Fitting a nanobody to a methionine-rich site on a YHS domain protein

How does a binder cover greasy, flexible methionines without stranding the charged side chains around them? That is the problem posed by this site on a YHS domain-containing protein from unclassified Betaproteobacteria. The structures and binding changes described here are all computed, and none is measured.

Target: MLVLVALPGAASFAQKNAPAPPGVALSGHDTVAYFTEKRPVMGTAQNGYDWDGSRYLFASGKNREAFTANPERYAPQFGGLCATGLGMGMKTAADPNVWKIVDGKLYVFSSVEAKQMADKDPTLLARSHQAWKGTK

Starting nanobody: EVQLVESGGGQVETGGSLRLSCQASGSTSSIAAIAWFRQRPGKEREFVATIISSDGSTTYGSSVKGRFTISRDNAKSTVYLQMNSLKPEDTAVYYCYAFSRSGKSWGQGTQVTVSS

The predicted pose of the binder on its target:
Amino acid sequence: MLVLVALPGAASFAQKNAPAPPGVALSGHDTVAYFTEKRPVMGTAQNGYDWDGSRYLFASGKNREAFTANPERYAPQFGGLCATGLGMGMKTAADPNVWKIVDGKLYVFSSVEAKQMADKDPTLLARSHQAWKGTK
Amino acid sequence: EVQLVESGGGQVETGGSLRLSCQASGSTSSIAAIAWFRQRPGKEREFVATIISSDGSTTYGSSVKGRFTISRDNAKSTVYLQMNSLKPEDTAVYYCYAFSRSGKSWGQGTQVTVSS
């Protein structure tokens, strides 16, 4: 993990050894494209931006600009963790192809089954929001 | 890993009842929820019910709410699905599913057949 705890906006961190590069959010999927194209779209390395400890890739400079102007609007909730798992006390990786936008917020899930659970139980996303608030 | 074994399936007439069991073994402390899914003939697998390990809260699919009850016996590491007022459209293979830190786990499924 590239852990640099010096500045707001996930500024650079120094360690005794060379810092690890930040992980690529959502396996390189463009988070803005979920809102504008309603599907998973791969970003490119040329259109990258580091935010909140992760590297985000975008399919266009326009999408990168939209993200940098308001990252919280377009970043996945819960740092990109499975939205179902967090409310049940688990931090599990999400599949970028299993997603949902609810009330303008992007959620990703570890599996179709995890998404179905959240679709059928609206309290699961609320639990995840409560759990996320407690980890701040 | 978590292993799941379903039992209790069978044939029953419309209006009858069955109780399915899902016994978990292995890393059972890593299980955050146990759910039942079913696959009806010609359909994709669909959600039936879930029980959350931390507080025992339950959720049901709309087609089974009021007729099916999910419950657990932590001492036996077993989750049950009580199915009452069964209808022909409840005919399906029922699968137990564990949502856990070690990943997802499915049982082999148990057939439920509801005759007219």
């Amino acid at each position: 993990m590239l852990v640099l705890v010096a500045l707001p906006g996930a500024a650079s961190f120094a360690q005794k050894n060379a810092p690890a590069p930040p992980g690529v959010a959502l396996s390189g999927h463009d988070t803005v494209a979920y809102f504008t194209e309603k599907r998973p779209v791969m970003g490119t390395a040329q259109n990258g931006y580091d935010w909140d400890g992760s590297r985000y890739l975008f399919a266009s400079g326009k999408n990168r600009e939209a993200f940098t102007a308001n990252p919280e609007r377009y970043a996945p909730q819960f740092g990109g963790l499975c939205a179902t798992g967090l409310g049940m006390g688990m931090k599990t990786a999400a599949d970028p192809n299993v997603w949902k936008i609810v009330d303008g917020k992007l959620y990703v899930f570890s599996s179709v089954e995890a998404k179905q659970m959240a679709d059928k139980d609206p309290t699961l996303l609320a639990r995840s929001h409560q759990a996320w608030k407690g980890t701040k | 890993e978590v292993q799941l074994v379903e039992s209790g399936g069978g044939q029953v007439e419309t209006g009858g009842s069955l109780r399915l069991s899902c016994q978990a073994s292995g890393s059972t402390s890593s299980i955050a929820a146990i759910a039942w899914f079913r696959q009806r003939p010609g359909k994709e697998r669909e959600f039936v019910a879930t029980i959350i390990s931390s507080d025992g809260s339950t959720t049901y699919g709309s087609s089974v709410k009021g007729r099916f009850t999910i419950s657990r016996d932590n001492a036996k590491s077993t989750v049950y699905l009580q199915m009452n007022s069964l209808k022909p459209e409840d005919t399906a293979v029922y699968y137990c599913y564990a949502f856990s830190r070690s990943g997802k786990s499915w049982g082999q499924g148990t057939q439920v057949t509801v005759s007219s």

Residues are numbered sequentially along each chain, not by an antibody scheme. The target offers helical M88 and M117 and the loop residue M90, along with charged E113, K120, D121 and R127. Every substitution is in the nanobody, and each mutant is built on and compared with the template, the best design so far.

1. S100->M/R101->S alters CDR3, where S100 grazes target M90 and R101 packs against it. Predicted binding is weaker. Both new residues only brush M90, and binder A32 loses target M88, although binder K104 gains a salt bridge to target E113. Arginine's long aliphatic stem may cover methionine in a way serine cannot.

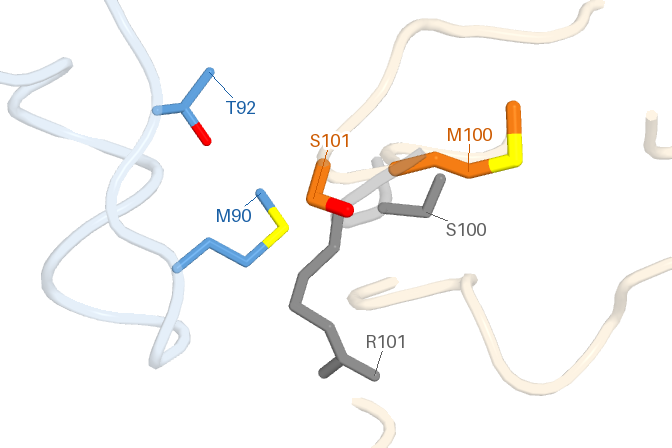
R101->S and S100->M near target M90 and T92, with old side chains gray, new ones orange and target residues blue. In every panel, a dashed line is a polar contact in that particular model; the description keeps to bonds found in a majority of the models.

2. A32->M/S57->R changes a CDR1 alanine lying against target M88 and M90 and a CDR2 serine hydrogen-bonded to target R127. Expected affinity is about the same. M32 keeps both methionine contacts. R57 forms a salt bridge with target D121 and a hydrogen bond with T123, but repulsion from nearby R127 may cancel the benefit. The template stays.

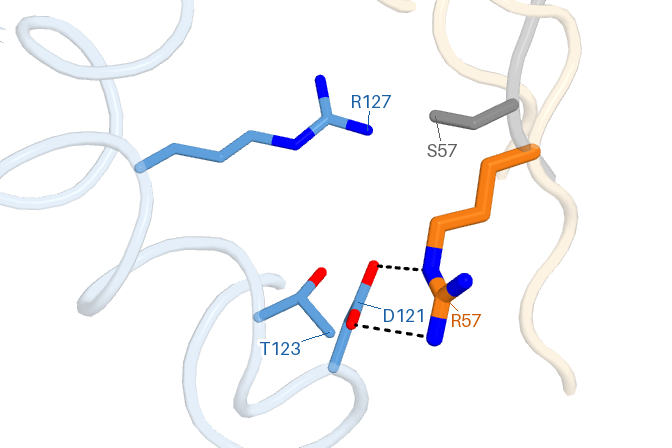
S57->R with target D121, T123 and R127.

3. S57->N/F99->W replaces that same serine and the CDR3 phenylalanine resting on target T84, G85, M88 and M90. The pair is expected to reduce affinity sharply, and no reliable complex emerges. Tryptophan may be too large for this spot, though the loss of S57 could also contribute.

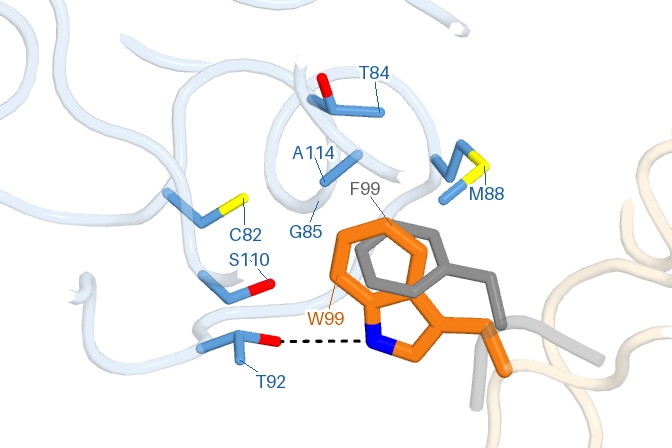
F99->W among target residues including T84, G85 and M88.

4. S30->A/F99->R/S100->T/K104->S again changes F99, together with CDR1 S30, which has no steady contact, and S100 and K104, which graze target M90 and S111 respectively. Predicted binding is much weaker, with no dependable pose. A charge among the methionines is a plausible cause, but the four substitutions cannot be separated.

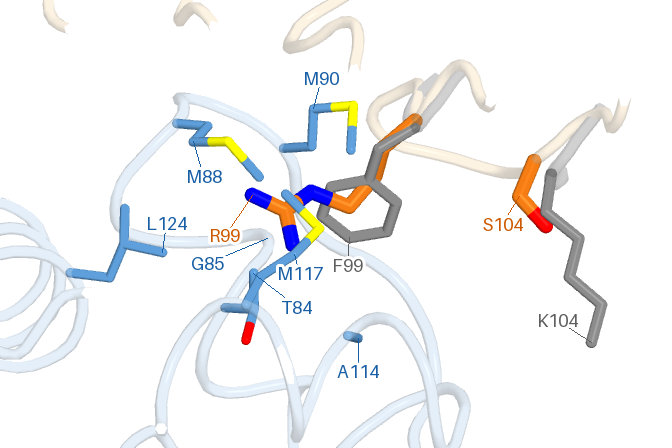
F99->R and K104->S overlaid on the template's pose, with target residues including M88, M90 and M117.

5. A32->P/D55->N/S57->K/Y97->F affects A32 on the methionines, the salt bridge and hydrogen bond from CDR2 D55 and S57 to target R127, and CDR3 Y97, which packs against target E113. Expected affinity falls steeply, and the binding geometry is uncertain. Removing an acid while adding a base probably makes CDR2 a poor partner for arginine.

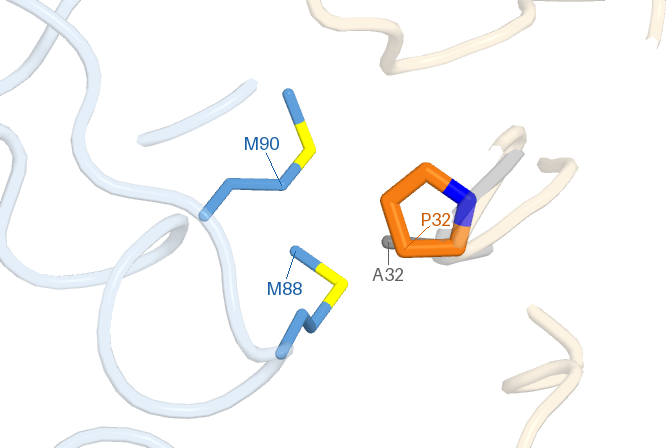
A32->P beside target M88 and M90.

6. A32->R/Y97->K/F99->I/R101->N replaces three residues that contact target M90, plus the tyrosine on target E113. Here predicted binding is far weaker, and the nanobody finds no convincing placement. Losing two aromatic rings and putting a charge beside the methionines may strip away too much nonpolar contact.

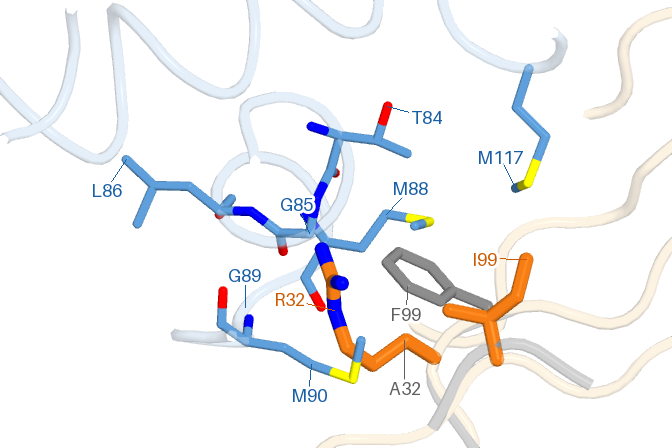
F99->I and A32->R overlaid on the template's pose, with target residues including T84, M88 and M90.

7. A33->L/D55->E/T59->H/R101->H changes CDR1 A33 on target M88, D55 on R127 and R101 on M90. It also replaces CDR2 T59, which packs against target K120 and D121 and hydrogen-bonds to the latter. A large reduction in affinity is expected. With no trustworthy pose the cause is unclear, though three larger side chains could crowd the interface.

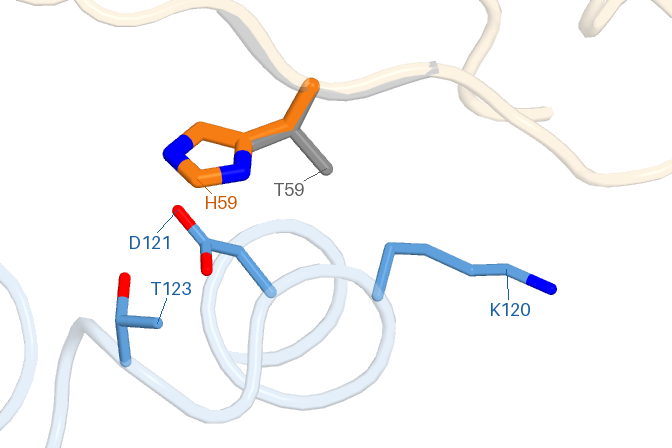
T59->H overlaid on the template's pose, near target K120, D121 and T123.

8. S100->A/K104->N changes the two CDR3 residues that lightly touch target M90 and S111. Predicted binding is stronger, and this mutant becomes the template. A100 still grazes M90, N104 lies near target S110 and S111, and binder F99 now also packs against target A114 and M117. The smaller, uncharged pair may help the loop settle, although F99 gains the same contacts in mutant 2 without benefit.

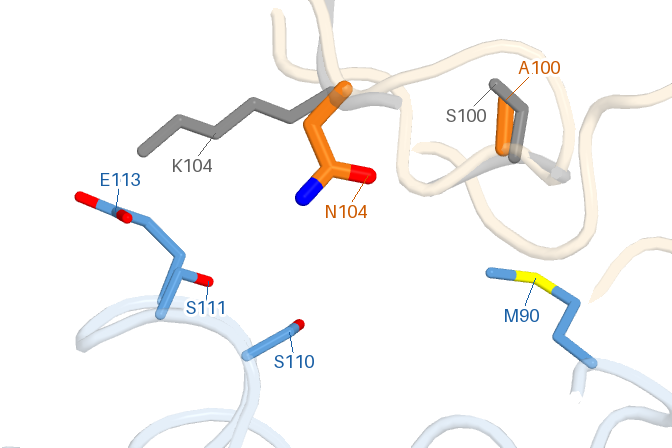
K104->N and S100->A near target M90, S110, S111 and E113.

9. A33->K/S54->Y replaces the alanine against target M88 and a CDR2 serine at the edge of target R127. Expected affinity drops greatly, and no pose is credible. Like leucine in mutant 7, lysine may need more room than position 33 offers, and it adds a charge. The tyrosine could also be responsible.

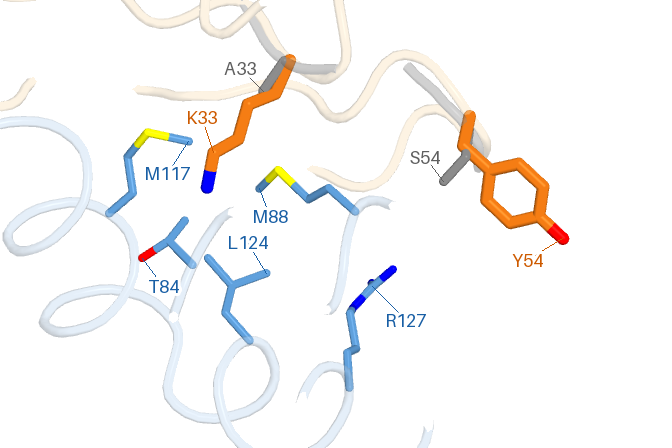
S54->Y and A33->K overlaid on the template's pose, with target residues including M88, M117 and R127.

10. A32->R/Y97->P revisits A32 on the methionines and Y97, which in this template hydrogen-bonds to target S111 as well as packing against E113. The combination is expected to reduce affinity. The nanobody shifts to a different pose, with R32 merely brushing target K91 and T92 and P97 making no steady contact. Proline lacks tyrosine's reach and may also disturb the strand leading into CDR3.

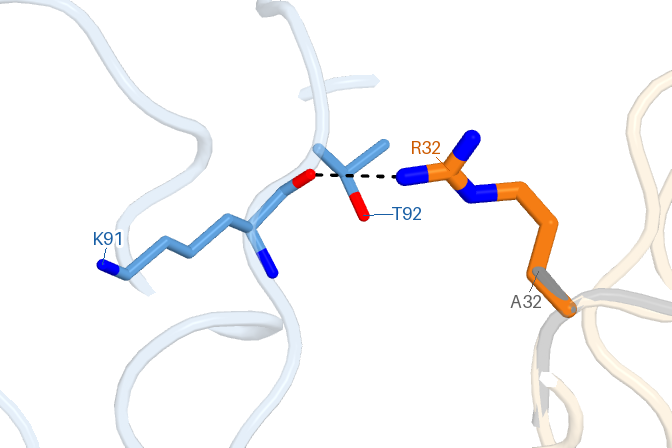
A32->R near target K91 and T92, with the template overlaid on the mutant's pose.

11. A33->P/I51->F changes the alanine on target M88 and a CDR2 isoleucine with no steady contact. This pair is expected to enhance affinity and is carried forward. P33 packs against both M88 and M90, while F51 only grazes M88. Binder I31, F37 and R45 gain contacts with target M90, M117 and E113 respectively, while A32 loses M88 and F47 and T59 lose target K120. Proline's compact nonpolar ring seems to suit the methionines, though F51 may share the credit.

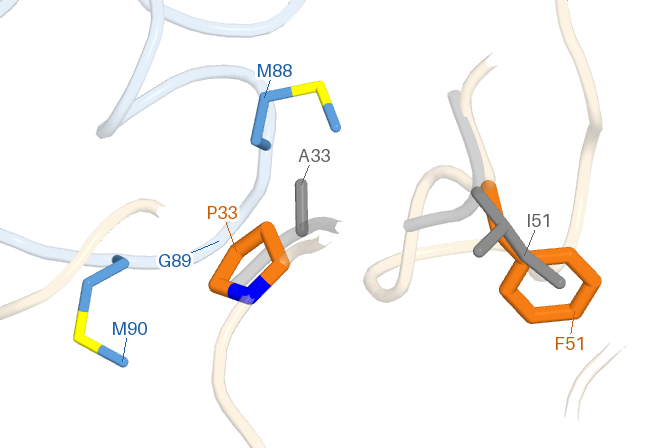
A33->P and I51->F near target M88, G89 and M90, with the previous template overlaid on the mutant's pose.

12. I34->M/S102->T alters a CDR1 residue with no steady contact and a CDR3 residue that brushes target A93. Predicted binding is essentially unchanged, so the template stays. Neither new side chain adds a contact, which may explain the flat result, and binder S53 loses a hydrogen bond to the backbone of target M88.

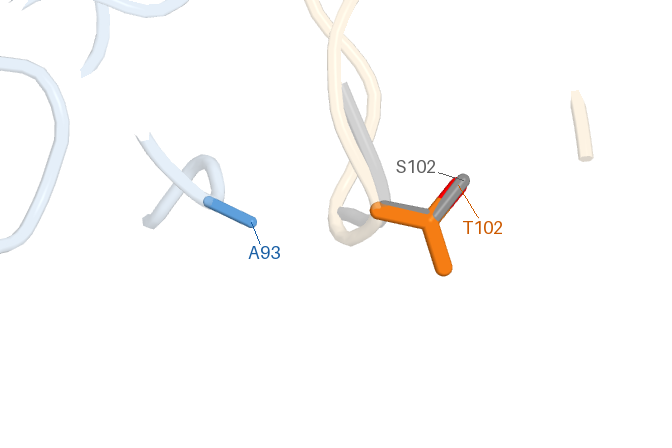
S102->T beside target A93.

13. P33->A/I34->M/F51->I/S102->T repeats those two substitutions while reverting P33, on target M88 and M90, and F51, at the edge of M88. Weaker binding is predicted. A33 reaches only M88, and the contacts gained in mutant 11 disappear as some older ones return. Since mutant 12 is neutral, the loss points to the two reversions together.

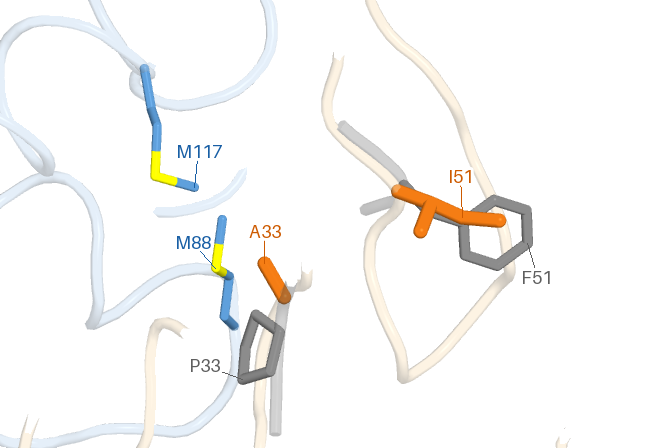
P33->A and F51->I near target M88 and M117, with the template overlaid on the mutant's pose.

14. T28->I/S29->G/I34->M/S102->T combines the pair from mutant 12 with changes at two CDR1 positions that have no steady target contact. Predicted binding is stronger, and all four enter the template. I28 grazes target M90 and M34 grazes M88. Binder F47, Y97 and F99 gain packing against target Q116, E113 and T92 respectively, while R45 and S53 lose contacts. Comparison with mutant 12 implicates I28 and G29, at least in this background. Glycine may let CDR1 bring the nonpolar isoleucine toward M90.

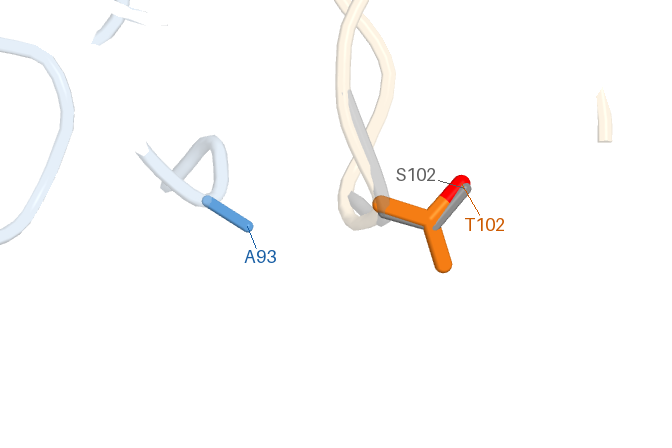
S102->T next to target A93.

15. P33->A/N104->S replaces the proline on target M88 and M90 and the asparagine now hydrogen-bonded to target S110. Expected affinity is greatly reduced. A33 touches only M88, and S104 has no steady contact. Binder A32 regains the methionines, but I31 loses M90, and A35 and F37 lose target M117. Both looser packing and the missing hydrogen bond probably matter.

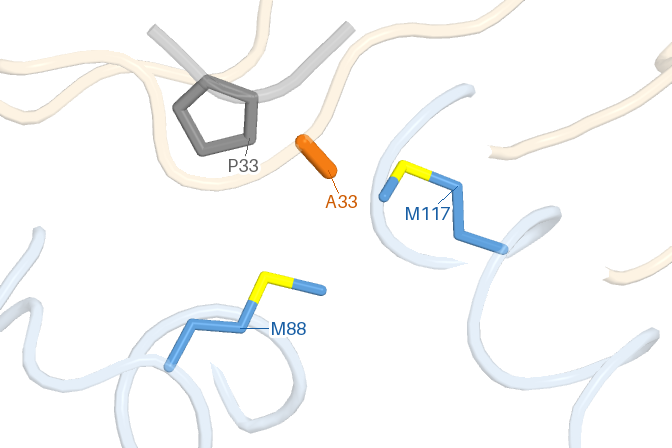
P33->A near target M88 and M117, with the template overlaid on the mutant's pose.

The best design is mutant 14, which carries T28->I/S29->G/A33->P/I34->M/I51->F/S100->A/S102->T/K104->N. Its modelled interface is confident, and its predicted binding is far stronger than the starting nanobody's.

Final nanobody: EVQLVESGGGQVETGGSLRLSCQASGSIGSIAPMAWFRQRPGKEREFVATFISSDGSTTYGSSVKGRFTISRDNAKSTVYLQMNSLKPEDTAVYYCYAFARTGNSWGQGTQVTVSS

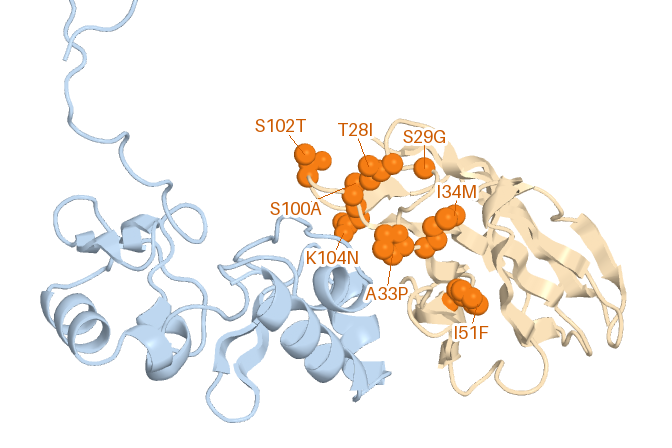
The final complex, with the target pale blue, the nanobody pale orange and side chains that differ from the start as orange spheres.

For this target, the predictions favor close nonpolar coverage of M88, M90 and M117. Binder F99 spans all three, supported by compact P33 and by I31, A35, T50, I52 and framework F37 and F47. Around that core, they favor matched polar partners: acidic D55 and small S57 for target R127, T59 for D121, Y97 for S111 and N104 for S110. Binder Y97, F37 and W106 lay aromatic rings against target E113, while A100 and R101 hydrogen-bond with the target loop at T92 and A93.

The predictions argue against replacing F99 or Y97, placing long or charged side chains at 33, putting arginine at 32, or removing the acid at 55. Those changes always come with others, so each is a caution rather than an isolated effect. Positions with little direct contact also deserve attention, since every predicted gain here involves at least one.